Engineer: How does a binder grip a mostly helical surface where aromatic side chains sit among acids, bases and amides? It has to cover the greasy parts while giving nearby polar groups partners to replace water. Our target is a PadR family transcriptional regulator from Flavobacteriia, and our binder is a nanobody.

The target sequence: MDLKENEKKELDKLKIGQLVRSMMTIILERDLISEIEIQNLLKKDYSKFNFNVIFPILKKVDKKIPLKDNLLINGNPRYYAKPIENRKTEYLLTNEWKEYNREDFMNWLKRKVSDL

The starting nanobody: EVQLVESGGRLVRTGGSLRLSCAASGYTSSNYIVGWFRQAPGKEREVVAAIRSKNGITWYADSVKGRFTISRDNAKNTVYLQMNSLKPEDTAVYYCARKPYESDGGLPPGSFDYWGQGTQVTVSS

Analyst: Every structure here is computed, and every effect on binding is judged from a prediction model's score for the interface, not measured. Numbering runs sequentially along each chain, without an antibody scheme.

At the start, binder Ile33, Ala50, Arg52, Ile57, Trp59 and Leu107 surround target Phe49. Binder Arg52, Lys54 and Lys65 form salt bridges with target Asp104, Glu103 and Asp45, respectively. Each variant is compared with the best design so far, the reference.

Engineer: What does Leu107Phe in CDR3 do?

Analyst: It is superior by the score and becomes the reference. Both side chains rest against target Phe49, but a ring may offer that aromatic partner a broader surface. Binder Tyr101 also gains a hydrogen bond to the backbone of target Glu103.

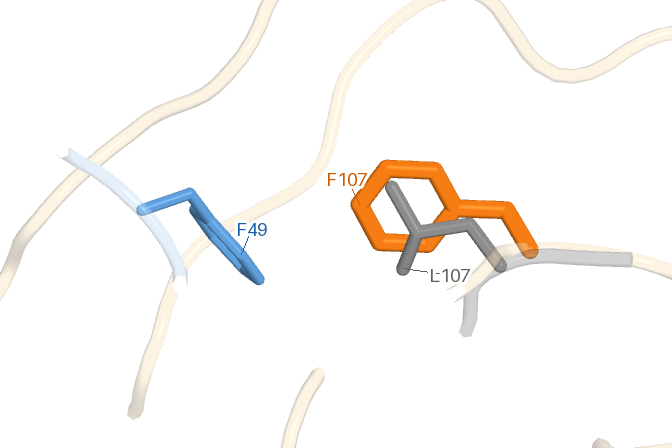
Leu107Phe beside target Phe49, with the old side chain gray, the new one orange and target residues blue. Dashes in these pictures mark polar contacts in a single prediction; the text follows the consensus of the predictions, so the two can differ.

Engineer: And Ile57Met in CDR2?

Analyst: That is expected to reduce affinity sharply, so Ile57 stays. Methionine meets the same target residues, Lys48, Phe49 and Asn52, while binder Tyr101 loses its new backbone bond. These contacts hardly explain so large a drop, though the stiffer, branched isoleucine may fit more snugly.

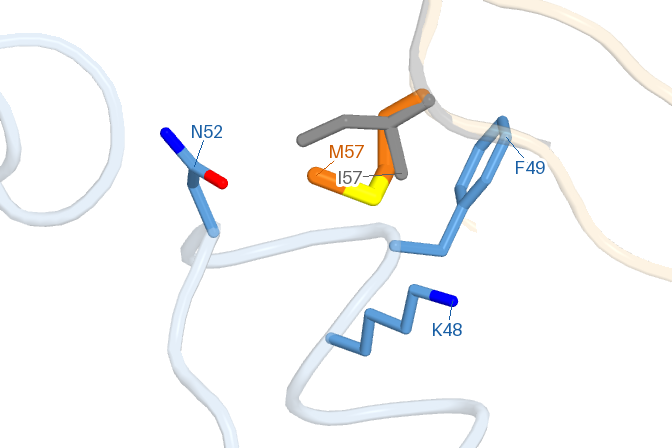
Ile57Met with target Lys48, Phe49 and Asn52.

Engineer: What about Ser103Arg/Gly106Asn in CDR3?

Analyst: The pair is expected to enhance affinity, and both are carried forward. Asn106 lies against target Tyr46, where glycine had no lasting contact, and the backbone of binder Gly105 gains a hydrogen bond to target Asn50. Arg103 only grazes target Arg111, giving up serine's backbone bond to it, and binder Tyr101 loses its bond to the target Glu103 backbone. The new contacts plausibly outweigh the losses, but neither mutation can be credited alone.

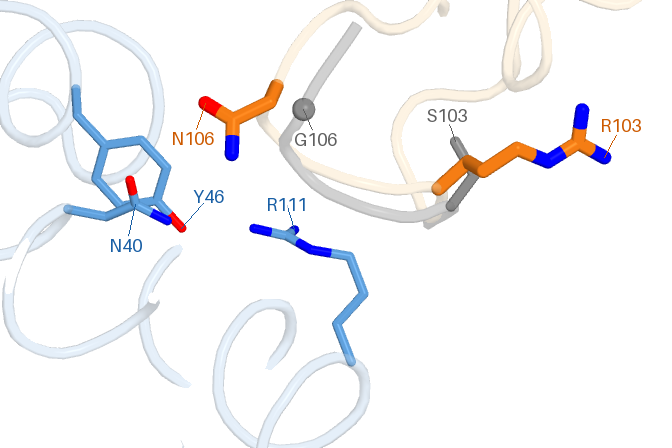
Ser103Arg/Gly106Asn with target Asn40, Tyr46 and Arg111.

Engineer: How does Tyr101Trp/Pro109Ala fare in the same loop?

Analyst: It is inferior by the score, and the reference stands. Tyr101 hydrogen-bonds to target Asp104 and leans on target Asn107. Tryptophan, larger and without the hydroxyl, lies against target Phe49 and Asn50 instead. Binder position 109 has no stable contact either way, and the binder's own Asp104 loses a salt bridge to target Lys112.

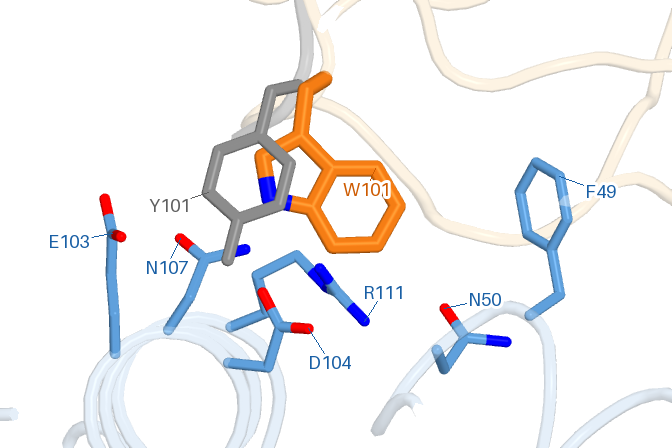
Tyr101Trp with target Phe49, Asn50, Asp104 and Asn107.

Engineer: Suppose the pairing is Tyr101Trp/Pro108Gln.

Analyst: Predicted affinity falls, so neither is kept. Tryptophan makes the same switch to target Phe49 and Asn50, and neither proline nor glutamine at binder position 108 steadily engages the target. This time binder Gly105 loses its bond to target Asn50, and binder Asn106 leaves target Tyr46.

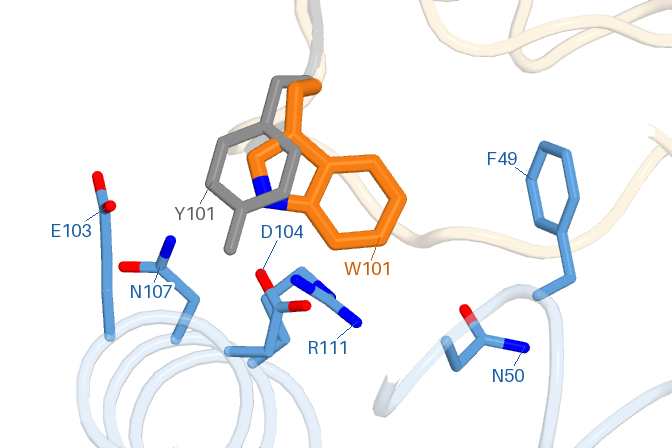
Tyr101Trp, from Tyr101Trp/Pro108Gln, with target Phe49, Asn50, Asp104 and Asn107.

Engineer: What happens with Ala50Arg in CDR2?

Analyst: It is far inferior by the score and is dropped. Alanine's methyl group sits against target Phe49, whereas with arginine the nanobody cannot be placed reliably. A long, charged side chain probably has no room beside that ring.

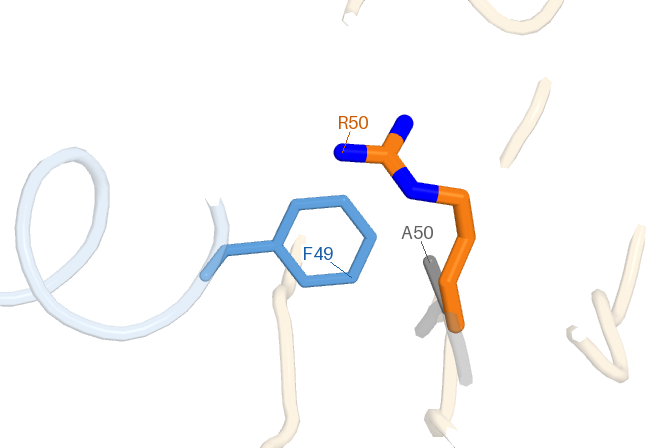
Ala50Arg beside target Phe49.

Engineer: And Tyr101Trp/Phe112Tyr in CDR3?

Analyst: This variant is inferior to the reference by the score and is set aside. Binder position 112 has no steady contact with either ring. Tryptophan again trades target Asp104 and Asn107 for Phe49 and Asn50, and binder Asn106 loses target Tyr46. Tyr101Trp is the likely common cause across these pairings, although it never appears alone.

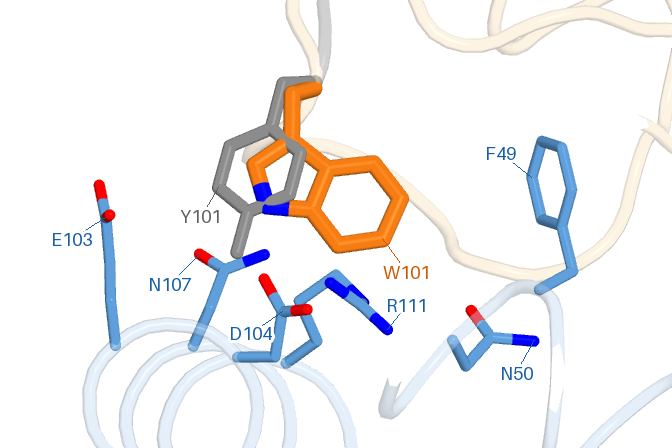
Tyr101Trp, from Tyr101Trp/Phe112Tyr, with target Phe49, Asn50, Asp104 and Asn107.

Engineer: What does Trp59Ser/Glu102Gln do?

Analyst: It is expected to reduce affinity greatly, leaving the reference unchanged. Trp59 in CDR2 covers target Asp45 and Phe49, while Glu102 in CDR3 only brushes target Asn107 and Arg111. The variant has no dependable binding geometry. Replacing the broad indole with a small polar group is a plausible cause, but the two mutations are not separated.

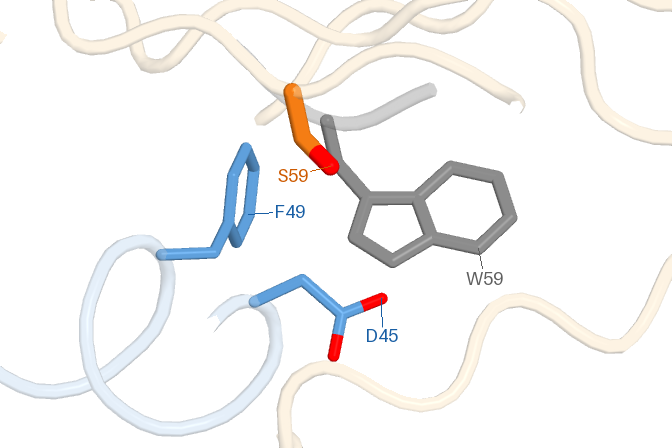
Trp59Ser with target Asp45 and Phe49.

Engineer: How about Ile57Phe?

Analyst: By the score it is far inferior, so isoleucine remains. Its contacts with target Lys48, Phe49 and Asn52 give way to an uncertain placement of the whole binder. Since methionine also fares badly, this position seems to need a particular shape as well as hydrophobicity.

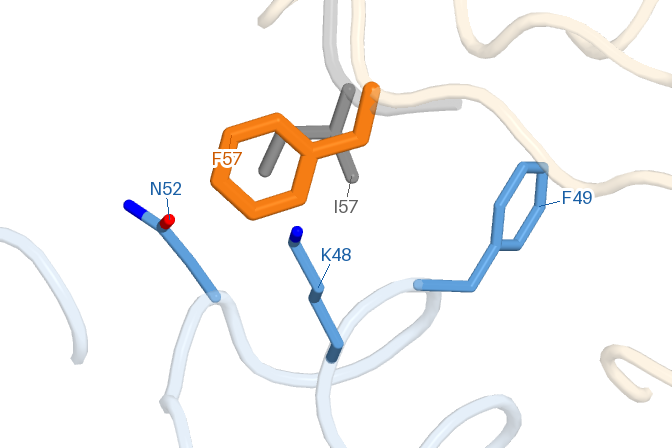
Ile57Phe with target Lys48, Phe49 and Asn52.

Engineer: What comes of Thr58Val/Glu102Thr, in CDR2 and CDR3?

Analyst: A large loss of affinity is predicted, and both are discarded. Thr58 skims target Lys48 and Phe49, and valine skims only Phe49. Thr102 loses glutamate's faint contact with target Asn107 and Arg111. Binder Gly105 and Asn106 also let go of target Asn50 and Tyr46, which suggests an indirect effect on how CDR3 sits.

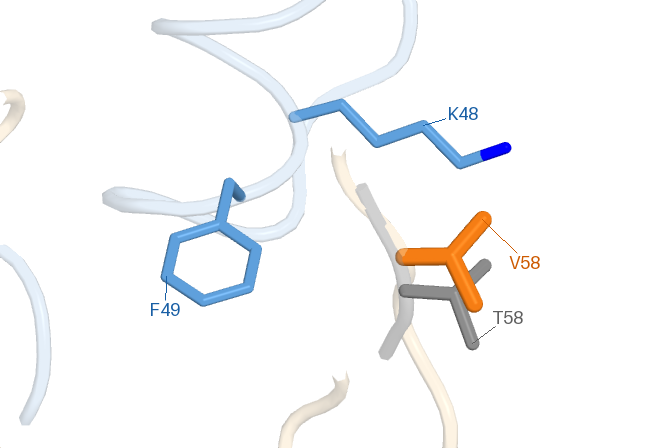
Thr58Val with target Lys48 and Phe49.

Engineer: And Thr58Met/Arg103Gln?

Analyst: It is inferior by the score and is not adopted. Met58 keeps only a light touch on target Phe49. Where arginine merely grazed target Arg111, Gln103 bonds to it through its own backbone, hydrogen-bonds to the backbones of target Asn50, Asp104 and Trp108, and nestles against Asn50, Asn107 and Trp108. Binder Glu102 gains a salt bridge to target Arg111, and binder Tyr101 a bond to the target Asn50 backbone.

However, binder Trp59 leaves target Asp45, Tyr101 leaves target Asn107, and binder Asp104 loses its bridge to target Lys112. New contacts apparently need not repay the loss of established ones.

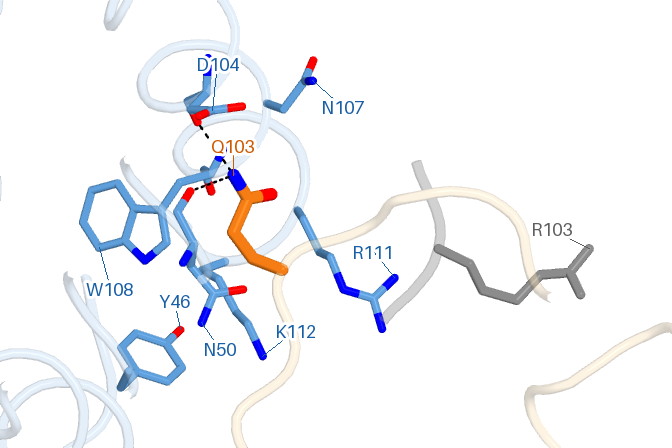
Arg103Gln with target Asn50, Asp104, Asn107, Trp108 and Arg111, the old binder laid onto the new pose.

Engineer: What about Glu102Ala/Asp104Asn in CDR3?

Analyst: This is expected to enhance affinity and becomes the reference. Ala102 brushes target Asn107 and Arg111 as glutamate did. Binder Asn104 gives up the salt bridge to target Lys112, but rests on target Phe49, hydrogen-bonds to Asn50 and bonds through its backbone to Arg111. Binder Tyr101 now lies against target Glu103 and bonds to its backbone, while its own backbone bonds to target Asn107. Shedding negative charge may let the loop settle near the target's acidic Glu103 and Asp104, though each mutation's share is unknown.

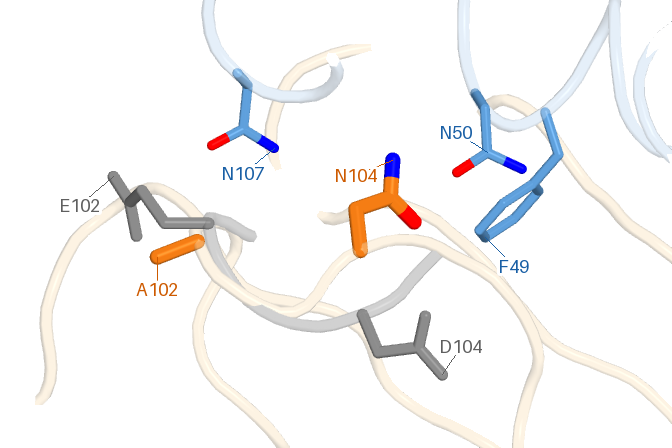
Glu102Ala/Asp104Asn with target Phe49, Asn50 and Asn107, the old binder laid onto the new pose.

Engineer: How does Tyr101Asn compare?

Analyst: It is far inferior by the score, so tyrosine stays. Tyrosine's hydrogen bonds and close contacts across target Glu103, Asp104 and Asn107 dwindle to glancing contact with the latter two. Binder Asn104 also leaves target Phe49 and bonds to the backbone of target Asn50 instead of its side chain. Asparagine at 101 presumably lacks the reach and surface of the ring.

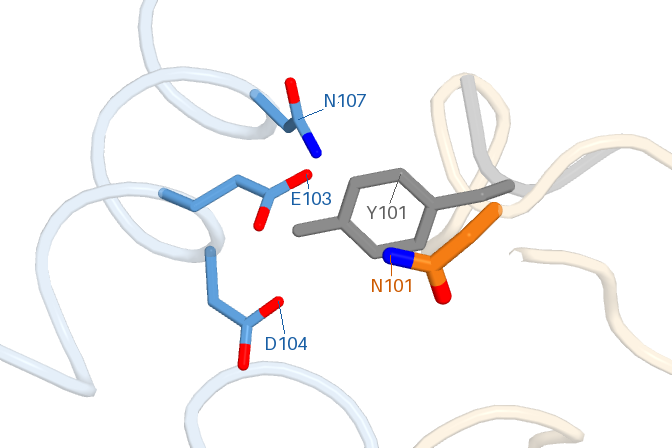
Tyr101Asn with target Glu103, Asp104 and Asn107.

Engineer: And Ile33Thr/Arg52Tyr, in CDR1 and CDR2?

Analyst: Expected affinity drops steeply, and neither is retained. In the reference both residues touch target Phe49, and Arg52 also bonds to its backbone and pairs with target Asp104. The variant yields no trustworthy arrangement. Threonine offers less hydrophobic surface and tyrosine cannot form the salt bridge, so either could be responsible.

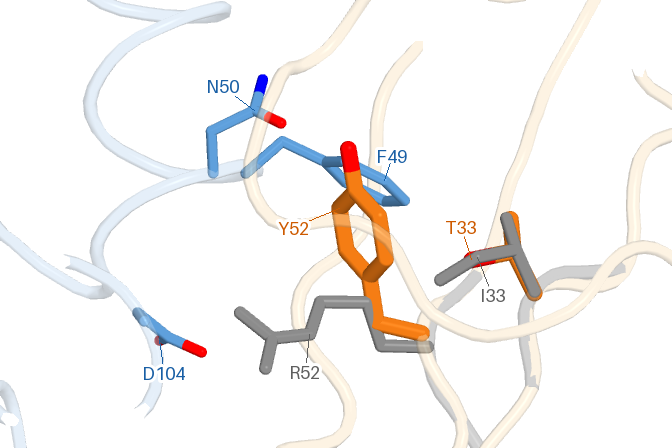
Ile33Thr/Arg52Tyr with target Phe49, Asn50 and Asp104, the variant laid onto the earlier design's pose.

Engineer: What does Asn106Arg in CDR3 do?

Analyst: The score puts it far below the reference, which keeps Asn106. Asparagine lies against target Tyr46, but with arginine the model finds no convincing complex. Added bulk or positive charge may be unwelcome here, though there are no contacts to confirm it.

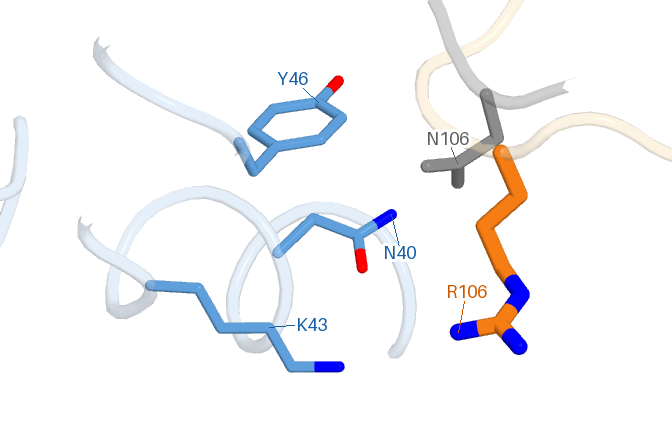
Asn106Arg with target Asn40, Lys43 and Tyr46.

Engineer: And Ile57Arg/Tyr101Pro?

Analyst: It is expected to reduce affinity severely and is rejected. The binder's position becomes uncertain. Arginine puts a charge where isoleucine met target Lys48, Phe49 and Asn52. Proline removes the ring and hydroxyl that engaged the target helix around Asp104, and it constrains the backbone. Both could plausibly contribute.

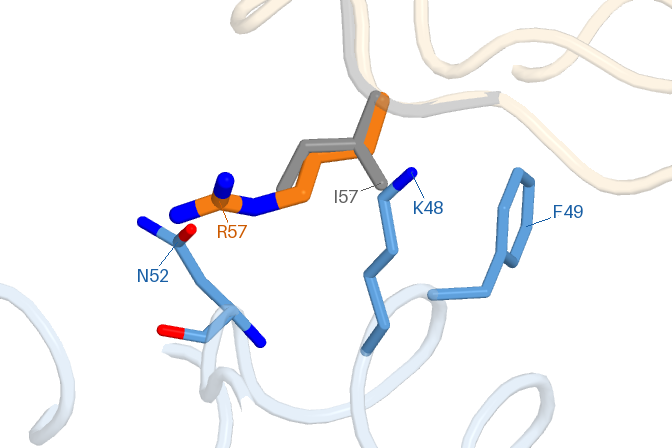
Ile57Arg with target Lys48, Phe49 and Asn52, the variant laid onto the earlier design's pose.

Engineer: Which design is best overall?

Analyst: The one carrying Glu102Ala/Ser103Arg/Asp104Asn/Gly106Asn/Leu107Phe. It is far superior to the start by the score, and its interface is predicted with confidence.

Its sequence: EVQLVESGGRLVRTGGSLRLSCAASGYTSSNYIVGWFRQAPGKEREVVAAIRSKNGITWYADSVKGRFTISRDNAKNTVYLQMNSLKPEDTAVYYCARKPYARNGNFPPGSFDYWGQGTQVTVSS

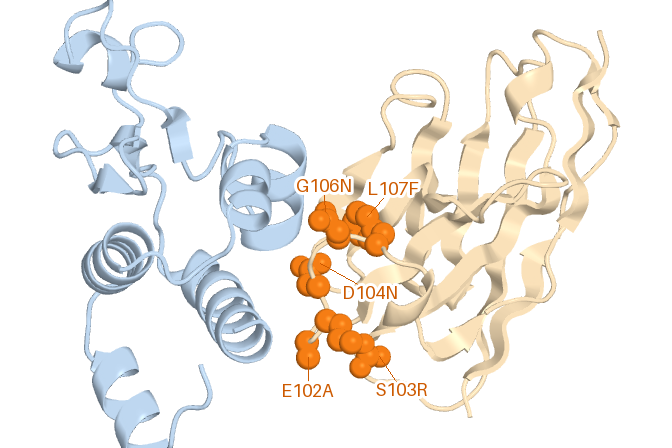
The whole final complex, with the target pale blue, the binder pale orange and side chains that differ from the start as orange spheres.

Engineer: So what does this target want from a binder?

Analyst: The predictions favor a close-fitting enclosure for target Phe49, built from binder Ile33, a small Ala50, a branched Ile57 and aromatic Trp59 and Phe107, with Arg52 also pairing with target Asp104. They favor tyrosine at binder position 101 to span target Glu103, Asp104 and Asn107. Nearby they favor compact, neutral binder residues: Ala102 together with Asn104, which joins Gly105 in bonding to target Asn50, and Asn106 against target Tyr46. Binder Lys54 and Lys65 keep their salt bridges, though no variant tests them.

The clearest things to avoid in the binder are arginine at 50 or 106, methionine or phenylalanine at 57, and asparagine at 101. Paired mutations also caution against tryptophan at 101 and against replacing Ile33, Arg52, Thr58 or Trp59. Added contacts seem to help predicted affinity when the fit around target Phe49 is preserved.